The binder covered a face of the small ribosomal subunit protein bS6, from candidate phyla bacteria, made of several beta strands and an adjoining loop. Aromatic and aliphatic side chains lay across this surface, with charged ones around them.

Target sequence: MCVKPYELVVLLHPDLEIDVDTPIAAVEKLIKGVGGTISKRDNWGKKRLAYPVRKQQFGIYIYFEVELDPQQIRPLEAALRITEEVMRFLIVNRVVEHRKPLDTPKQKEVTAAAEPAAEEGK

Starting binder: MRRRRRREILKTFYLDVKTFADDVREAMNETKDNNKDIKKELKELLKELEAMEKLFRKFLDSGDEDSEEKAEKVFDKFDRLIDEFERARN

The binder began with three helices. The first ran over the target's strand residues Trp44, Tyr61 and Leu90, and joined the third in contacting the target's loop at Ala50 and Tyr51. All structures and binding changes here came from a computational model that scored predicted interfaces, and none was measured.

## Design 1: G63N

The binder's Gly63, in the loop between its second and third helices, had no lasting contact with the target. With asparagine there, computed binding went up sharply, and this design became the running best.

Asn63 made no stable contact in this model either. The binder shifted, and its Thr19 stopped pressing against the target's Arg88 while keeping the hydrogen bond. The contacts did not explain the gain, though a less flexible loop may have helped.

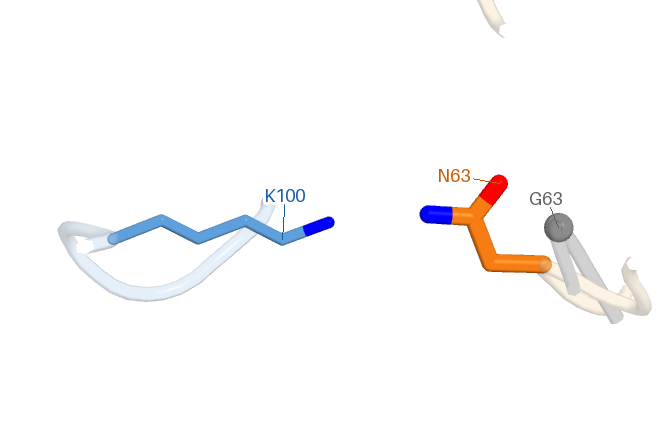
G63N near the target's Lys100, with the old side chain gray, the new one orange and target residues blue. Here and below, any dashes link polar atoms that lie close in one sampled model; the text counts only contacts that most of the models share.

## Design 2: T19S and E48G

Thr19, on the binder's first helix, touched the target's Tyr51 and Val53 and hydrogen-bonded to Arg88, while Glu48 on the second helix had no regular partner. The calculation strongly disfavored the pair.

The model could not place this binder reliably. Serine lacks threonine's methyl group and glycine tends to weaken helices, but this design could not separate the two effects.

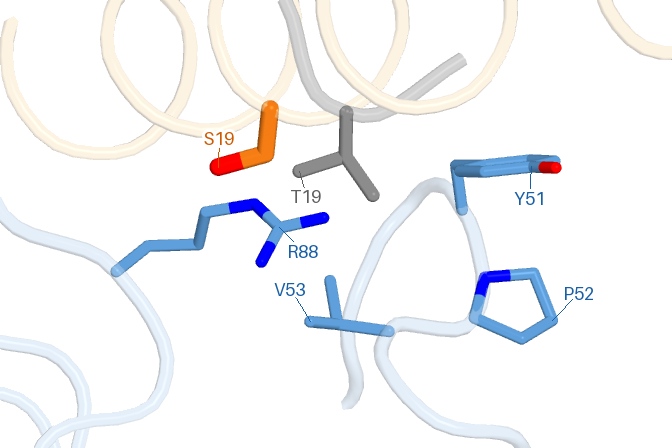
T19S beside the target's Tyr51, Pro52, Val53 and Arg88.

## Design 3: K18D and D23V

On the first helix, Lys18 only grazed the target's Arg88, whereas Asp23 lay against the target's Tyr51 and hydrogen-bonded to it. Computed binding went down.

Asp18 formed a salt bridge with Arg88, and Val23 still touched Tyr51 but could not hydrogen-bond. The binder moved, gaining contacts on the strands and losing some with Ala50 and Tyr51. A looser hold on that loop may have outweighed the salt bridge, although neither replacement was tested alone.

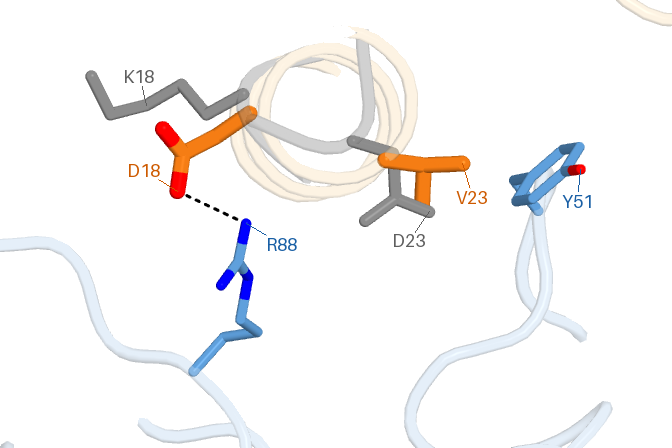
D23V and K18D with the target's Tyr51 and Arg88.

## Design 4: F78V

The binder's Phe78 reached from the third helix to the target's Ala50 and Tyr51. Valine in its place was heavily disfavored by the calculation.

No trustworthy complex emerged. Valine is hydrophobic too, but was probably too short to fill the space beside the loop.

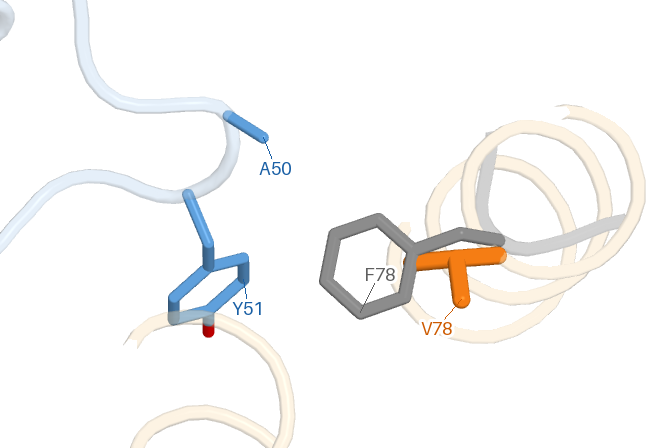
F78V laid onto the earlier design's pose, beside the target's Ala50 and Tyr51.

## Design 5: R3G and K18V

In the running best, Arg3 near the binder's N-terminus had no persistent target contact, and Lys18 just brushed the target's Arg88. Replacing both sent computed binding far down.

The binder's position became uncertain, which such marginal contacts did not explain. Glycine and valine both suit helices less well than the residues they replaced, so either might have unsettled the first helix.

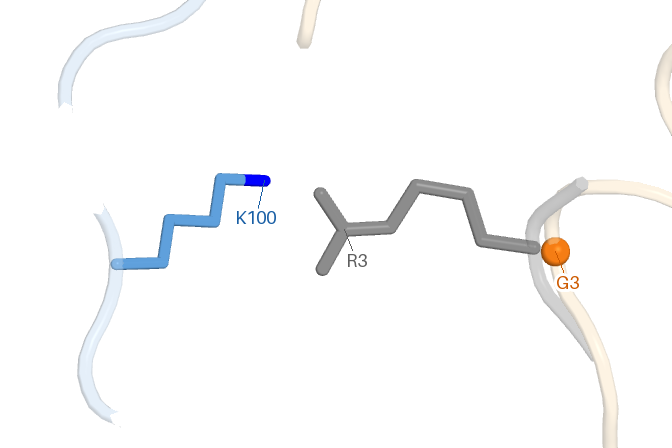
R3G laid onto the earlier design's pose, near the target's Lys100.

## Design 6: F20H

Phe20, on the binder's first helix, rested against the target's Tyr51. Computed binding dropped steeply with histidine.

The model found no dependable arrangement. Histidine kept a ring, but a smaller, more polar one that likely made a poorer partner for the tyrosine.

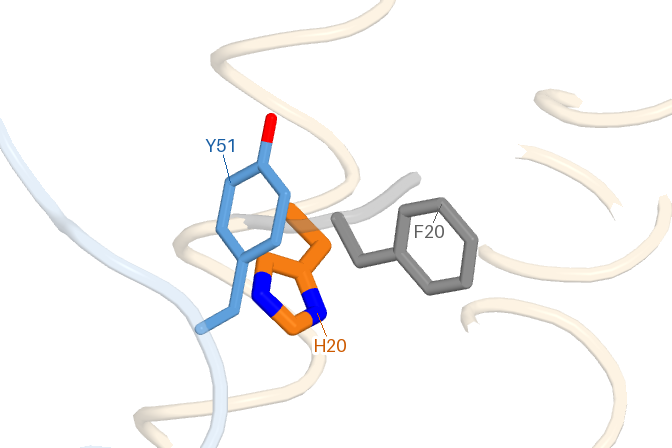
F20H next to the target's Tyr51.

## Design 7: F20L

Here the same phenylalanine, the neighbor of the target's Tyr51, became leucine. The calculation disfavored it, though less severely than histidine.

Leu20 still reached Tyr51. The binder shifted so that its Lys11 met the target's Leu90, while its Phe13 and Phe78 left Ala50. Hydrophobic bulk apparently preserved part of the fit, with the flat ring needed for the rest.

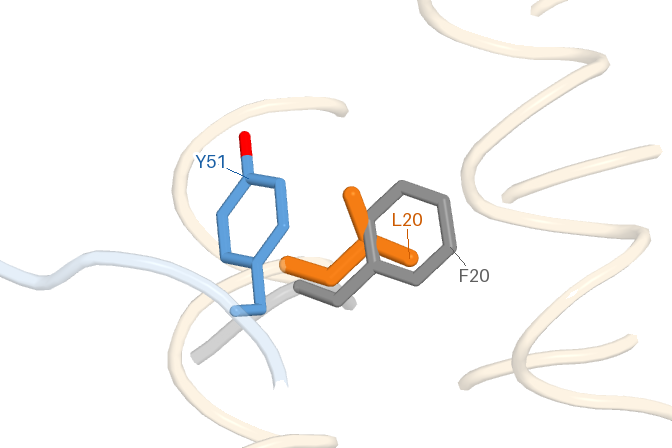
F20L next to the target's Tyr51.

## Design 8: F78L

Leucine was next placed at the binder's position 78, where phenylalanine contacted the target's Ala50 and Tyr51. Computed binding went down, by less than with valine.

Leu78 made only glancing contact with Ala50 and none with Tyr51. The binder's Phe13 also lost Ala50, while Lys11 and Leu15 gained contacts on the target's strands. The order of phenylalanine, leucine and valine suggested that this position needed size and reach.

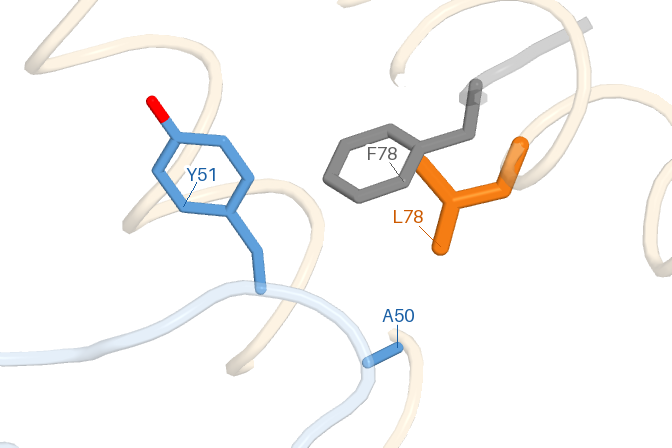
F78L with the target's Ala50 and Tyr51.

## Design 9: E8I

Glu8, on the first helix, lay against the target's Trp44 and hydrogen-bonded to it, but also sat near the like-charged Asp42. The calculation came out strongly against isoleucine.

Ile8 touched the target's Trp44 and Tyr63 in a shifted pose. Removing the charge repulsion and adding hydrophobic contact was not enough, perhaps because a branched, wholly nonpolar side chain fitted this partly polar spot badly.

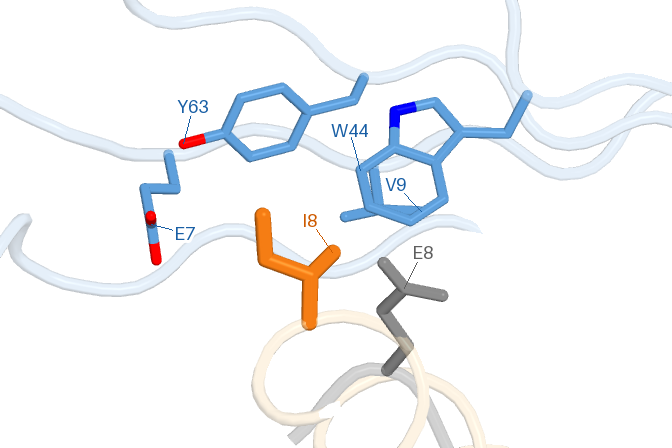
E8I among the target's Glu7, Val9, Trp44 and Tyr63.

## Design 10: F20W

Tryptophan offered a larger ring in place of the binder's Phe20, against the target's Tyr51. Computed binding fell a long way.

The complex could not be modelled with confidence, possibly because the indole was too bulky. Together with histidine and leucine, this pointed to a site selective for both shape and hydrophobicity.

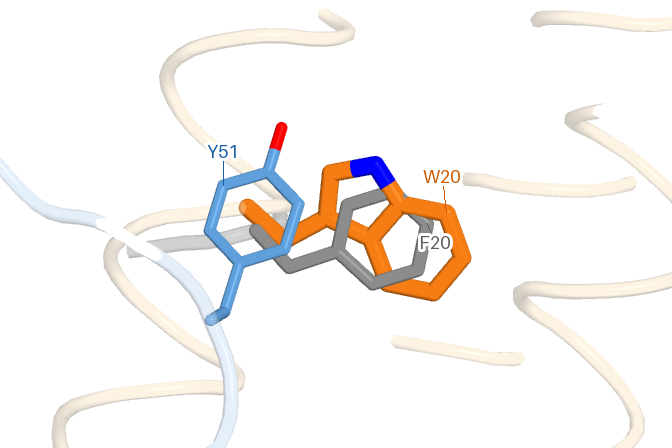
F20W laid onto the earlier design's pose, beside the target's Tyr51.

## Design 11: E8Q and T19S

The binder's Glu8 contacted the target's Trp44 near Asp42, and Thr19 touched Tyr51 and Val53 while hydrogen-bonding to Arg88. This combination was favored by the calculation and became the running best, carrying Asn63 forward too.

Gln8 stayed against Trp44, without the hydrogen bond or the repulsion from Asp42. Ser19 retained only the bond to Arg88. As the binder shifted, its Lys11 reached the target's Leu90, and Arg57 and Asp61 on its second helix hydrogen-bonded to the backbone of the target's Ile91 and Asn93, respectively.

Glutamine may have succeeded where isoleucine had not by removing the charge while keeping glutamate's shape and polarity. Still, the gain could not be assigned to either replacement.

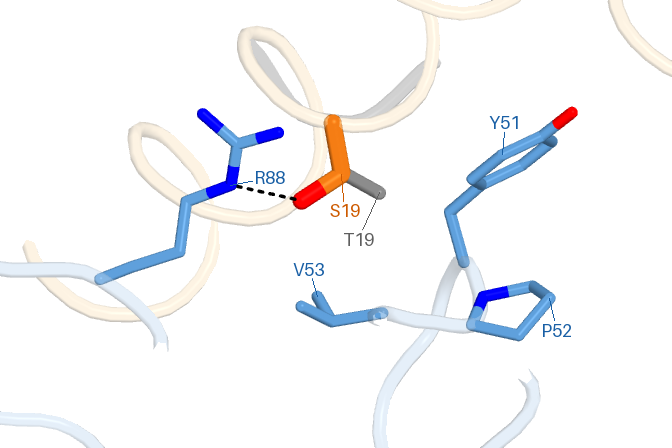
T19S with the old binder laid onto the new pose, beside the target's Tyr51, Pro52, Val53 and Arg88.

## Design 12: S62E and K73E

Ser62, at the end of the second helix, lightly touched the target's Val95, and Lys73 on the third had no consistent contact. Computed binding was essentially unchanged, so the running best stayed.

Glu62 likewise skimmed Val95, Glu73 found no partner, and the binder's Arg7 gained a hydrogen bond to the backbone of the target's Asn93. Both positions seemed peripheral enough to tolerate a negative charge.

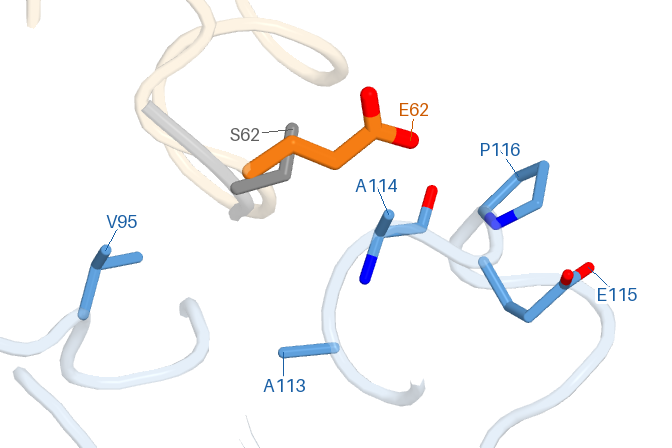
S62E with the old binder laid onto the new pose, near the target's Val95, Ala113, Ala114, Glu115 and Pro116.

## Design 13: Y14L and E65W

The binder's Tyr14 lay on the target's Leu90, while Glu65 on the third helix had no fixed target partner. The two replacements were strongly disfavored by the calculation.

Leu14 kept touching Leu90, and Trp65 made no lasting contact. The binder's Leu15 gained contacts, but its Leu60 and Asp61 lost the target's Val92 and Asn93, and its Phe78 lost Ala50. Either replacement could have caused the shift that loosened the second helix's hold.

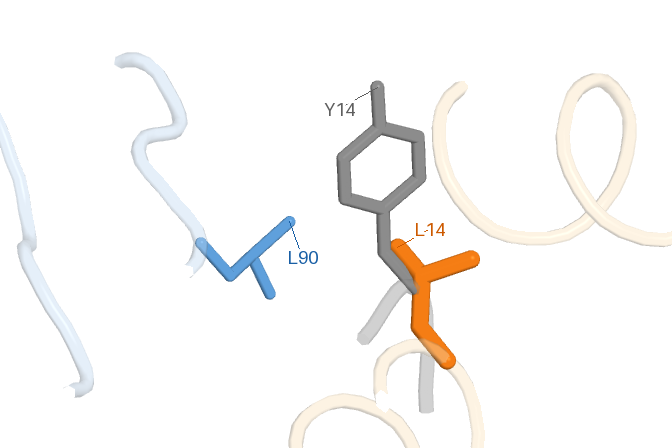
Y14L against the target's Leu90.

## Design 14: E48G

Glu48, on the binder's second helix and without a steady target partner, was now replaced alone. Computed binding went down drastically.

No reliable placement was found, probably because glycine destabilized the helix. This replacement could therefore have accounted for the decline in design 2, especially as Ser19 was now part of the running best.

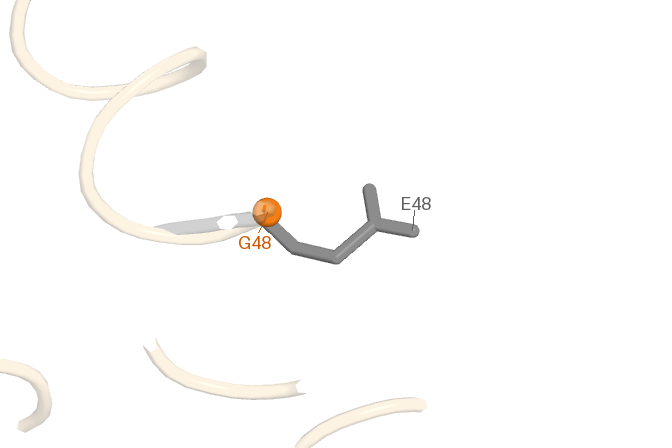
E48G laid onto the earlier design's pose, with no target residue close enough to draw.

## Design 15: R7K

The binder's Arg7 formed a salt bridge with the target's Glu7. Lysine preserved the charge, and the calculation disfavored it.

Lys7 paired with the target's Glu97 instead. The binder's Lys11 came away from Leu90, and its Asp61 lost the backbone bond to Asn93. Arginine's longer reach and broad guanidinium group may have held the better alignment.

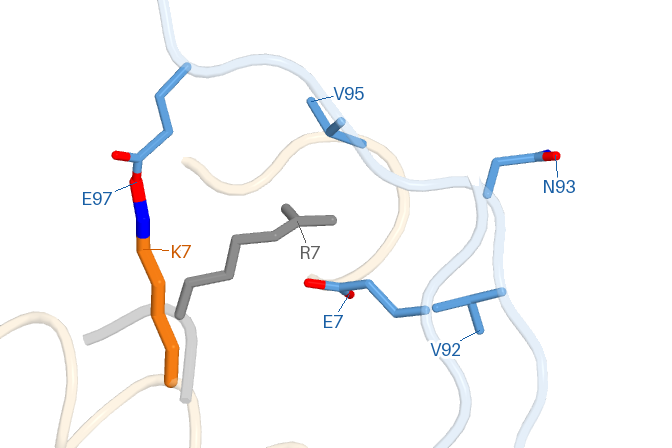
R7K among the target's Glu7, Val92, Asn93, Val95 and Glu97.

## Design 16: R5E and E86M

Neither Arg5 on the first helix nor Glu86 on the third had an enduring target contact. With both replaced, computed binding went down substantially.

Glu5 remained unpartnered, and Met86 grazed the target's Pro52. The binder repositioned and made some new contacts, including a hydrogen bond from its Asp16 to the target's Tyr61. However, the salt bridges from its Arg7 to Glu7 and its Asp22 to Arg88 disappeared. Those losses may have mattered, but which replacement caused them was unclear.

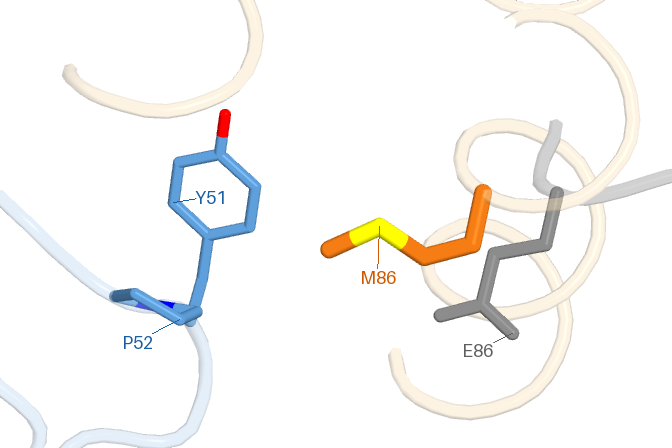
E86M near the target's Tyr51 and Pro52.

## What the predictions favored

The best overall was design 11, carrying G63N, E8Q and T19S. Its computed binding was far above that of the start, and its interface was confidently predicted, with Asn63 by then resting against the target's Val95.

Final binder: MRRRRRRQILKTFYLDVKSFADDVREAMNETKDNNKDIKKELKELLKELEAMEKLFRKFLDSNDEDSEEKAEKVFDKFDRLIDEFERARN

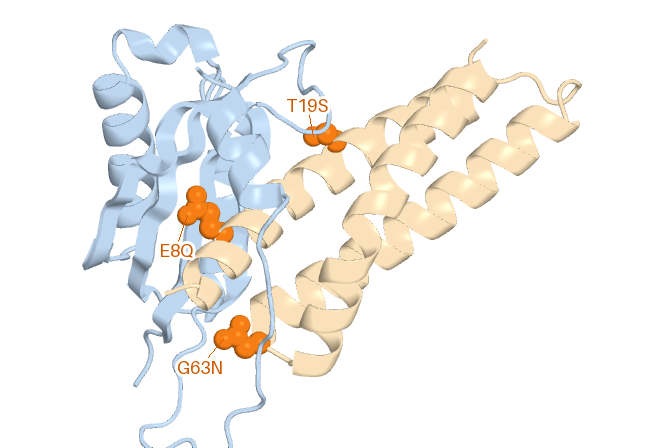
The final complex, with the target pale blue, the binder pale orange and the side chains that differ from the start as orange spheres.

The predictions favored phenylalanine at binder positions 20 and 78, against the target's Ala50 and Tyr51 loop, where Asp16 and Asp23 supplied hydrogen bonds. Along the strands, the best design placed neutral, polar Gln8 by the target's Trp44, with Thr12, Tyr14 and Leu15 covering the Trp44, Tyr61 and Leu90 patch.

Around these, the favored arrangement paired the binder's Arg7 and Lys11 with the target's Glu7, and its Ser19 and Asp22 with Arg88. The binder's Arg57, Leu60 and Asp61 held the strand from Ile91 to Asn93, and asparagine was preferred to glycine at loop position 63.

The calculations argued against smaller side chains at 78, smaller, more polar or bulkier ones at 20, isoleucine at 8, lysine at 7 and glycine within the second helix. New contacts were no guarantee of better predicted binding when they came at the cost of established ones.